# Reviewing a minibinder against a bacterial DUF1844 domain-containing protein

A helical surface that mixes aromatic and aliphatic side chains with charges of both signs poses an awkward problem: covering its nonpolar parts risks stripping water from the charged groups beside them. The site on this bacterial DUF1844 domain-containing protein is such a surface. The structures and binding effects described here may be plausible, but all are computed and none is measured.

Target sequence: MSEKEQHERKLIVDEDWKEQARREAEATQAAIDAERQAQQTQMPPASFALLVQSLVSQALVALGDAVHPLTGQRQVDLEMARFHIDMLGVLEEKTKGNLSRHEENALRGWLFDLRLRYVQKREAEQAAGQSEKPAPS

Starting binder, 88 residues: SRERRREAARELLAALVEFARRAYRAVSSPSSDGIDFEAGLSFMESSLEQLERIVKDFEDDPELHSLLQEYKYYFQRFRAKVRRRARQ

Here is the predicted structure of the unmutated complex.
């Protein structure tokens, strides 16, 4: 039991870490799905907030932090993630001085969060693909 | 309705608490080079003002007040770390 518990604790630490990340992603996906459902049932008018949320949703899907609505899968596509994050950056620049305080703050927060997620996901992809080293001499 | 607004407020507060936790972990990590932590700080300051007004509208809701205090806890720690990094 002690030897099995040490092995399970090591596996559990890795699985707890992955399980926590998966649970956070599932909670984010549920919030995205619920928000889309509520918006669709009301057919809200076009708004800046909806434009931003559309780009944010697409960035989250590309980051693998939300399920792709057509494929039903989580996949990381860093090029598409960067594209949607950069589009939000263009939107921020082109709207500077023309947003309400709430709109400006929301966009700033989303850009910060998405850029943070992008950097972390890029580093995780690099570690997974480039952790193998040549045998030392 | 007021109950729908209360639930929306709780969901917003919970989401912003999670945002604040992520921001604090990131500013505490050496691998977060290139992140504009000043932008994150500005967002959290503006959001705090909004959250305080929202919670004031639900003055008898202890869960909303508890979430606000949790947000403030992570915000204050995040701000301190951002300011320390800016001085270095």
């Amino acid at each position: 039991m002690s030897e099995k518990e040490q092995h399970e604790r090591k596996l559990i630490v890795d699985e707890d870490w992955k399980e926590q990340a998966r649970r956070e992603a599932e909670a984010t996906q549920a919030a995205i799905d619920a928000e889309r459902q509520a918006q669709q049932t009301q057919m809200p008018p076009a708004s800046f907030a909806l434009l931003v949320q559309s780009l944010v949703s697409q960035a989250l899907v590309a980051l693998g932090d939300a399920v792709h609505p057509l494929t039903g899968q989580r996949q990381v596509d860093l090029e598409m993630a960067r594209f949607h994050i950069d589009m939000l950056g263009v939107l921020e620049e082109k709207t500077k001085g023309n947003l309400s305080r709430h709109e400006e703050n929301a966009l700033r927060g989303w850009l910060f969060d998405l850029r943070l997620r992008y950097v972390q996901k890029r580093e995780a992809e690099q570690a997974a693909g480039q952790s193998e080293k040549p045998a030392p001499s | 309705s007021r109950e729908r607004r209360r639930e929306a407020a709780r969901e917003l507060l919970a989401a912003l608490v999670e945002f604040a936790r992520r921001a604090y972990r990131a500013v505490s990590s050496p691998s977060s080079d290139g992140i504009d932590f000043e932008a994150g700080l500005s967002f959290m300051e503006s959001s705090l003002e909004q959250l305080e007004r929202i919670v004031k509208d639900f003055e008898d809701d202890p869960e909303l007040h508890s979430l606000l205090q949790e947000y403030k806890y992570y915000f204050q720690r995040f701000r301190a770390k951002v300011r320390r990094r800016a001085r270095q």

The starting design is the first lead, and it cannot be placed reliably on the target. Each round makes two substitutions in the binder and compares the result with the current lead.

## Round 1: I to V at position 35, S to K at position 46

The variant scores below the starting design. It shortens a loop side chain and adds a positive charge to helix 2, but neither design docks reliably, so contacts cannot explain the difference.

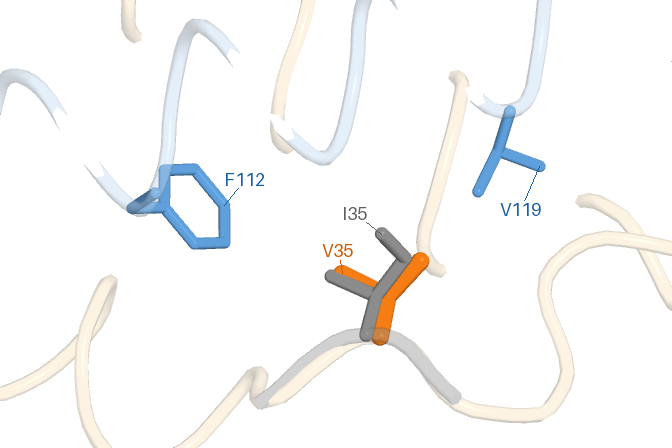
I to V at position 35 near target F112 and V119, with the old side chain gray, the new one orange and target residues blue. Each close-up shows one of several predicted models, with close polar atoms joined by dashes; the description keeps to bonds found in a majority of the models.

## Round 2: G to A at position 40, Q to N at position 50

This pair underperforms in silico. Alanine generally suits a helix better than glycine, and asparagine less well than glutamine. With placement still uncertain, their effects in helix 2 cannot be separated.

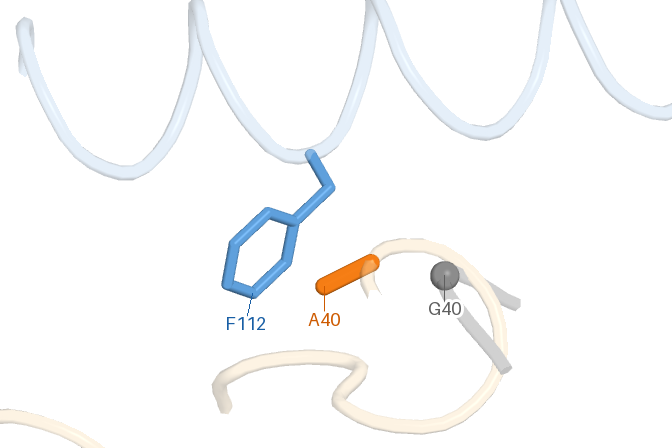
G to A at position 40, with target F112.

## Round 3: R to K at position 22, F to Y at position 43

These substitutions are predicted to weaken binding. Both are conservative, retaining a charge in helix 1 and a ring in helix 2, and no dependable binding mode emerges to explain the drop.

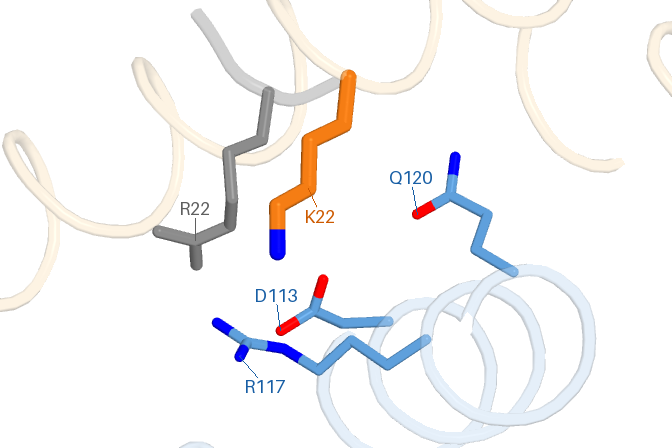
R to K at position 22, with target D113, R117 and Q120.

## Round 4: I to V at position 35, A to V at position 39

The double valine variant is inferior by the score. Branching next to the backbone may disfavor helix 2 at position 39, though docking remains too uncertain to support an explanation. The starting design stays the current lead.

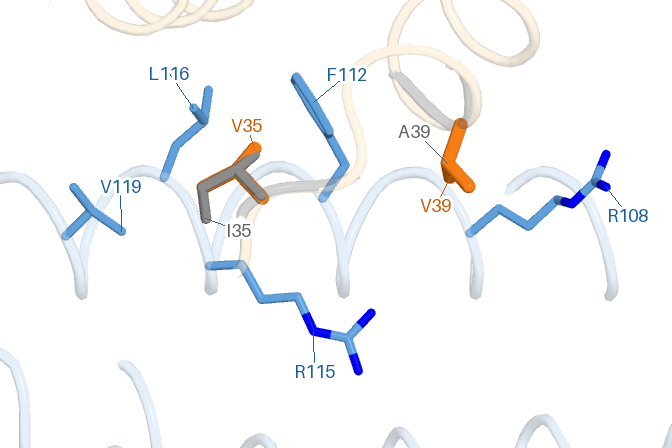
Valines replacing binder I35 and A39, with target R108, F112, R115, L116 and V119.

## Round 5: E to R at position 18, R to K at position 21

The variant outperforms the starting design in silico and becomes the current lead. The binder can now be placed, yet neither new helix 1 residue holds a consistent target contact. The more positive charge may help indirectly, but contacts do not explain the gain.

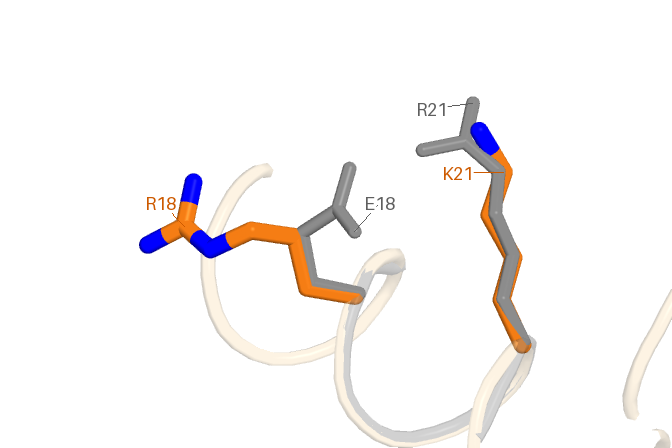
E to R at position 18 and R to K at position 21, with no target residue near enough to draw.

## Round 6: D to W at position 36, F to I at position 37

The result scores far below the current lead. Binder F37, in helix 2, rests against target F112, which loop residue D36 only grazes. The variant has no reliable placement. Losing the aromatic pairing or adding a bulky indole could each be responsible.

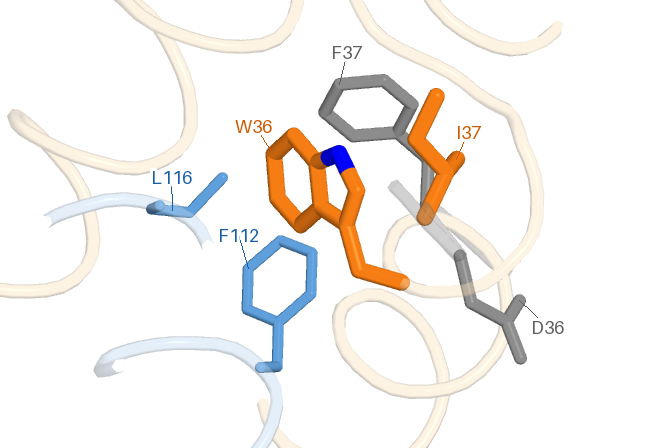
D to W at position 36 and F to I at position 37, with target F112 and L116.

## Round 7: R to Y at position 5, A to Y at position 39

Predicted binding weakens. In the current lead, R5 in helix 1 lies against target W17, and A39 against target R108. With both tyrosines, the binding mode becomes uncertain. A large ring may not fit where a methyl group did, although the lost arginine could also matter.

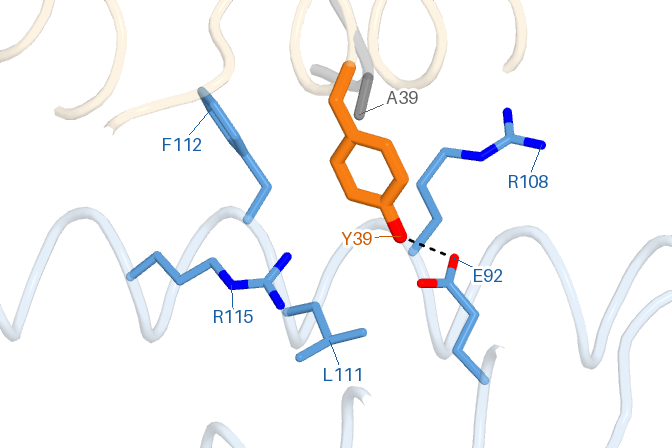
A to Y at position 39, with target R108, L111, F112 and R115.

## Round 8: F to R at position 19, S to L at position 31

This design is superior by the score and takes over as the current lead. In helix 1, F19 lies against target F112 and D113; arginine gives up the former and forms a salt bridge with the latter, plausibly a better match for a carboxylate. In the loop, leucine trades serine's hydrogen bond to target E123 for packing against R122 and E123.

The binder also shifts. Its R22 reaches target L116 and Q120, and its A23 reaches L116, while its A26, F37 and F43 each lose a contact. Neither substitution can take sole credit.

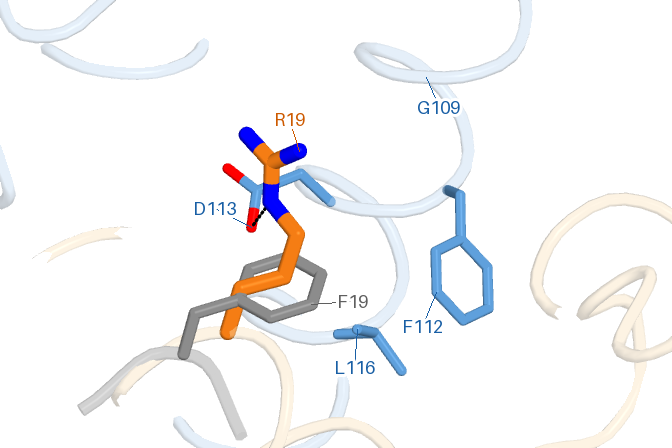
F to R at position 19, with target G109, F112, D113 and L116.

## Round 9: R to Y at position 19, L to Q at position 31

The pair is predicted to weaken binding sharply. Tyrosine cannot form the salt bridge to target D113, and glutamine puts a polar group where leucine met R122 and E123. Reliable docking disappears, suggesting that at least one of these interactions anchors the binder.

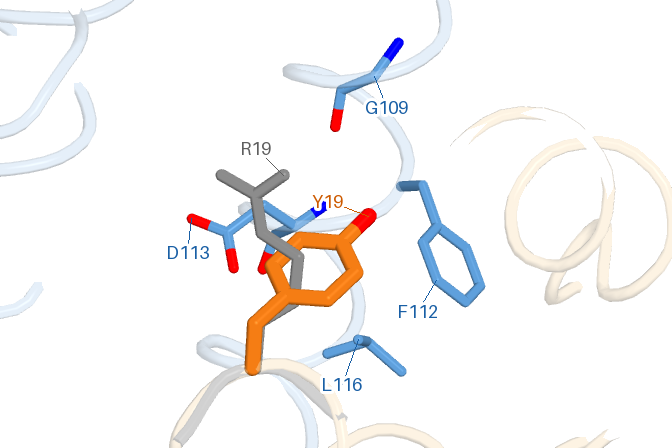
R to Y at position 19, with target G109, F112, D113 and L116.

## Round 10: R to A at position 4, E to V at position 11

The variant scores about level with the current lead, which stays. Despite a shift in placement, neither helix 1 position has a persistent target contact before or after, which probably explains the tolerance.

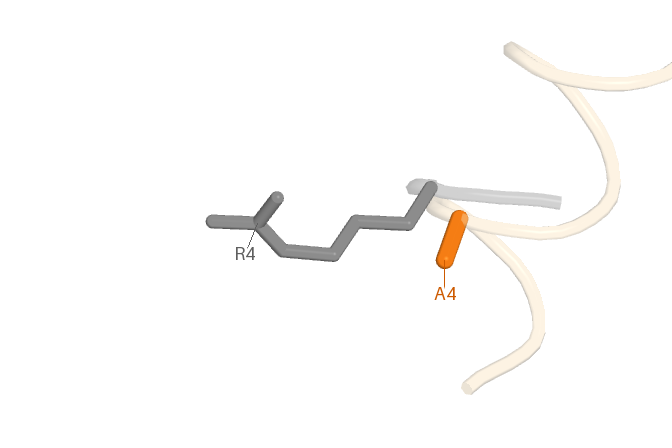
R to A at position 4, with no target residue in range.

## Round 11: A to G at position 23, A to R at position 26

This combination underperforms by a wide margin in silico. In helix 1, A23 nestles against target F112 and L116, and A26 brushes L116. Neither replacement keeps a stable contact, and the binder docks differently. Removing a methyl group and bringing a charge to this nonpolar patch are both plausible causes.

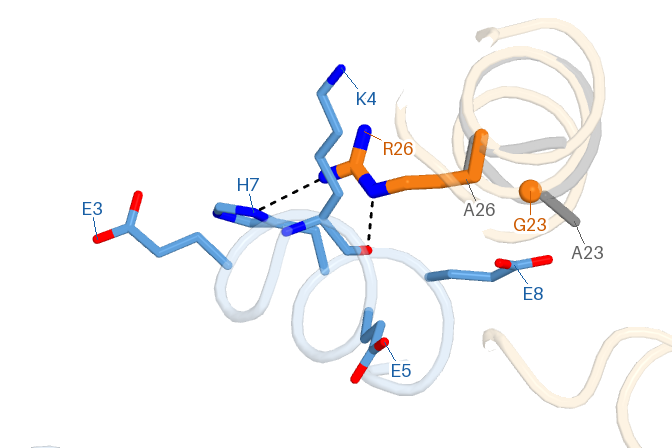
A to G at position 23 and A to R at position 26, with target E3, K4, E5, H7 and E8.

## Round 12: R to K at position 4, L to V at position 31

The design is inferior by the score. Position 4 remains out of contact, while the shorter V31 keeps target E123 but loses R122. As the binder shifts, its D33 forms a salt bridge with R122 and its I35 meets target V119, but A23 leaves L116. Valine is the likelier cause, since position 4 tolerated alanine.

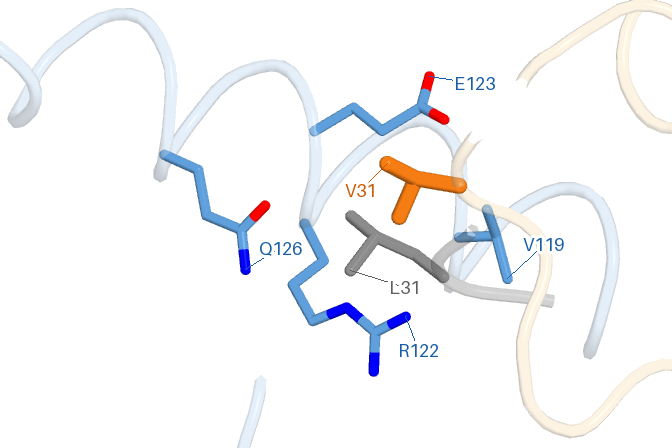
L to V at position 31, with target V119, R122, E123 and Q126.

## Round 13: D to M at position 36, Q to K at position 50

Predicted binding weakens greatly. Binder D36 and Q50 only skim target F112 and E24, respectively, and their replacements hold no lasting contact. The binder moves and its I35 loses target L116. Such marginal contacts hardly explain so large a drop; D36 may help shape the loop.

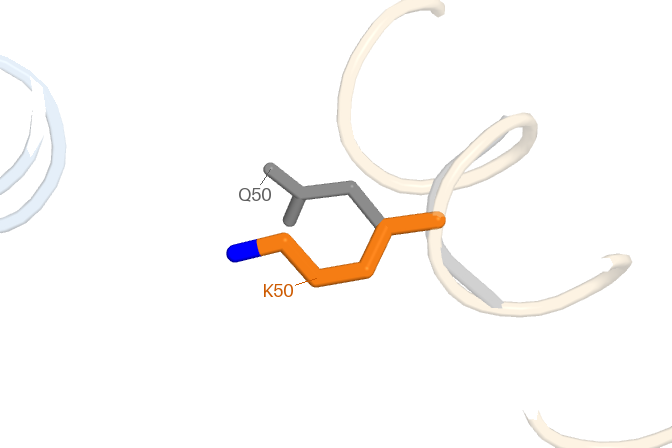
Q to K at position 50, with no target residue close enough to show.

## Round 14: E to V at position 7, R to Y at position 19

The variant scores below the current lead. Position 7 stays out of contact. Y19 lies against target F112 and D113 and hydrogen bonds to the G109 backbone, but the salt bridge is gone. In the shifted complex, binder A26, F37 and A39 gain contacts while A23 loses target L116. The charge pair seems worth more than the added packing.

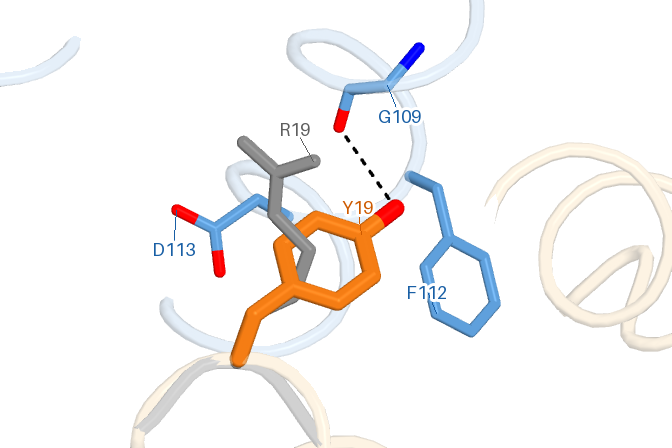
R to Y at position 19, with target G109, F112 and D113.

## Round 15: I to E at position 35, D to I at position 36

These loop substitutions underperform in silico. I35 spans target F112, R115 and L116, whereas glutamate holds none of them, probably because its charge suits that patch poorly. I36 reaches R115, and a shift gives binder R19, A26 and L31 new contacts while parting R22 from target Q120. The gains apparently do not compensate.

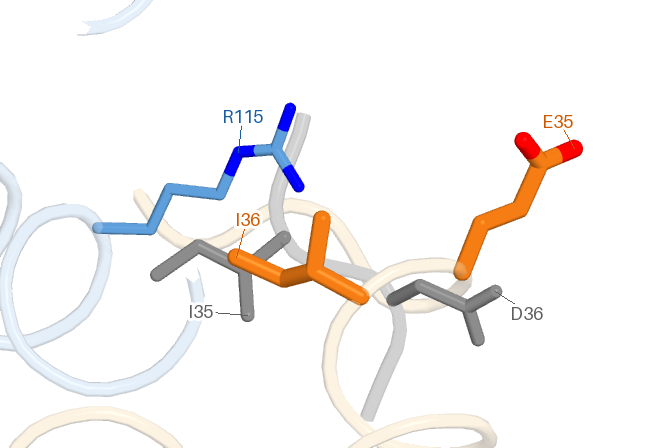
I to E at position 35 and D to I at position 36, with target R115.

## Round 16: R to K at position 25, S to P at position 29

This pair is predicted to weaken binding. Lysine in helix 1 loses arginine's faint contact with target Q120, and proline removes the loop serine's hydrogen bond to E123. Proline may also reshape the loop: as the binder shifts, its L31 leaves target R122 and its A23 leaves L116, although A26, F37 and A39 gain contacts.

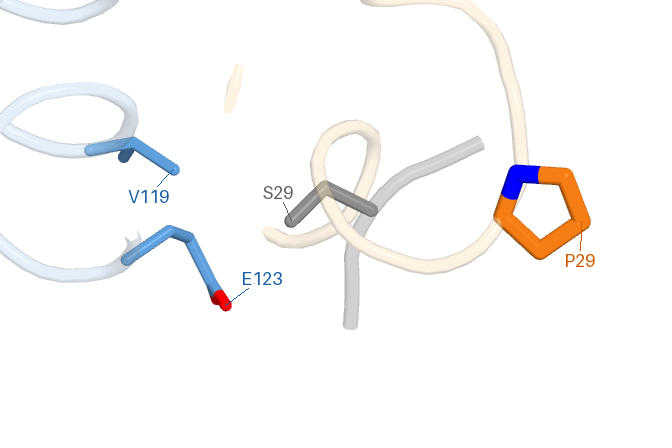
S to P at position 29, with target V119 and E123.

## Round 17: A to L at position 26, M to Q at position 44

The variant scores far above the current lead and replaces it. Where alanine hardly reaches target L116, leucine sits against both L116 and Q120. In helix 2, glutamine retains only a trace of methionine's contact with target F112.

The binder resettles. Its R19 hydrogen bonds to the target G109 backbone, and its R22 forms a salt bridge with target E24 and swaps packing on Q120 for a hydrogen bond, while A23 leaves L116. Fuller nonpolar coverage by leucine is an attractive explanation, but the glutamine may contribute.

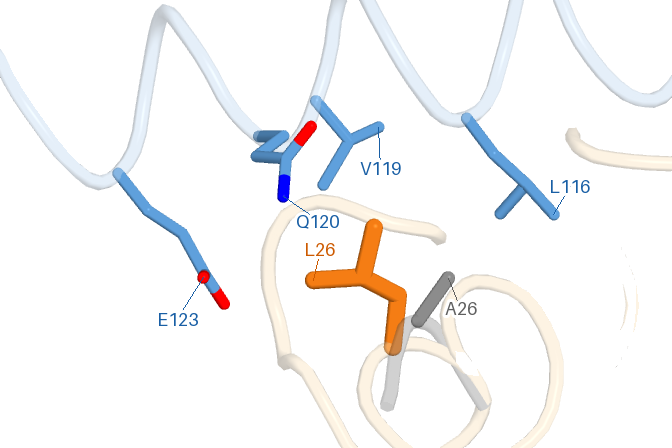
A to L at position 26, with target L116, V119, Q120 and E123.

## Round 18: A to G at position 23, Y to D at position 24

The result is far inferior by the score. Glycine loses alanine's contact with target F112 and only grazes L116, and the shifted R19 loses its bond to target G109. Binder position 24 has no regular target contact either way, though aspartate could destabilize helix 1.

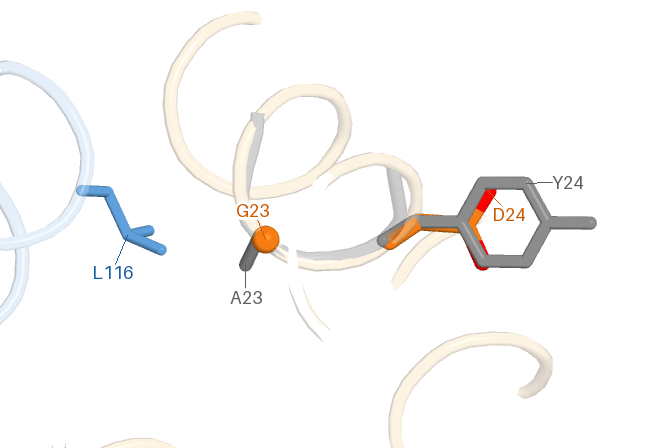
A to G at position 23 and Y to D at position 24, with target L116.

## Round 19: A to G at position 23, S to D at position 46

The variant underperforms heavily in silico. Position 46 just skims target N105 with either side chain, while G23 again loses F112. The binder shifts, and its R19, R25 and A39 lose contacts with target G109, W17 and R108, respectively. Glycine at 23 is never tested alone, but it accompanies a large drop with every partner, suggesting that alanine supports both the helix and its packing.

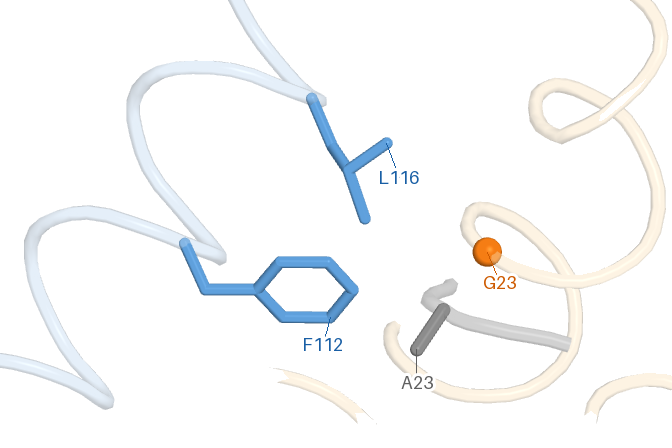
A to G at position 23, with target F112 and L116.

## The resulting design

The best design overall comes from round 17 and carries the substitutions of rounds 5, 8 and 17. It scores far above the start, and its interface is predicted with confidence.

Final binder: SRERRREAARELLAALVRRAKRAYRLVSSPLSDGIDFEAGLSFQESSLEQLERIVKDFEDDPELHSLLQEYKYYFQRFRAKVRRRARQ

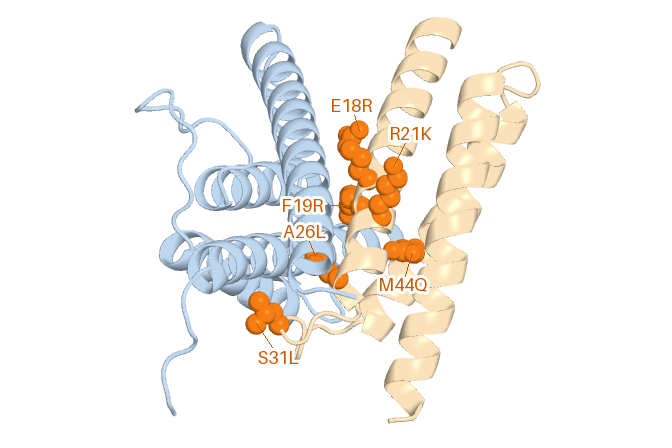
The final complex, with the target pale blue, the binder pale orange and side chains that differ from the start as orange spheres.

## What this target wants

The predictions favor nonpolar coverage of target F112 and L116. The binder supplies it with alanine at 23, leucine at 26, isoleucine at 35 and phenylalanines at 37 and 78. Leucine at 31 extends the interface over target R122, E123 and Q126.

Around this core, the modelled interface favors arginines and small hydrogen-bonding side chains. Binder R19 pairs with target D113, R22 with E24 and D113 despite the nearby like charge of R117, and R25 with E123. Binder S29 and S42 hydrogen bond to target E123 and R108, respectively.

Because the substitutions come in pairs, the cautions are inferences. The predictions argue most consistently against glycine at 23. They also disfavor tyrosine at 19, arginine at 26, proline at 29, valine or glutamine at 31, valine or glutamate at 35, larger side chains at 39, and replacing D36 with a hydrophobic residue. Positions 4 and 11 appear to offer room for change.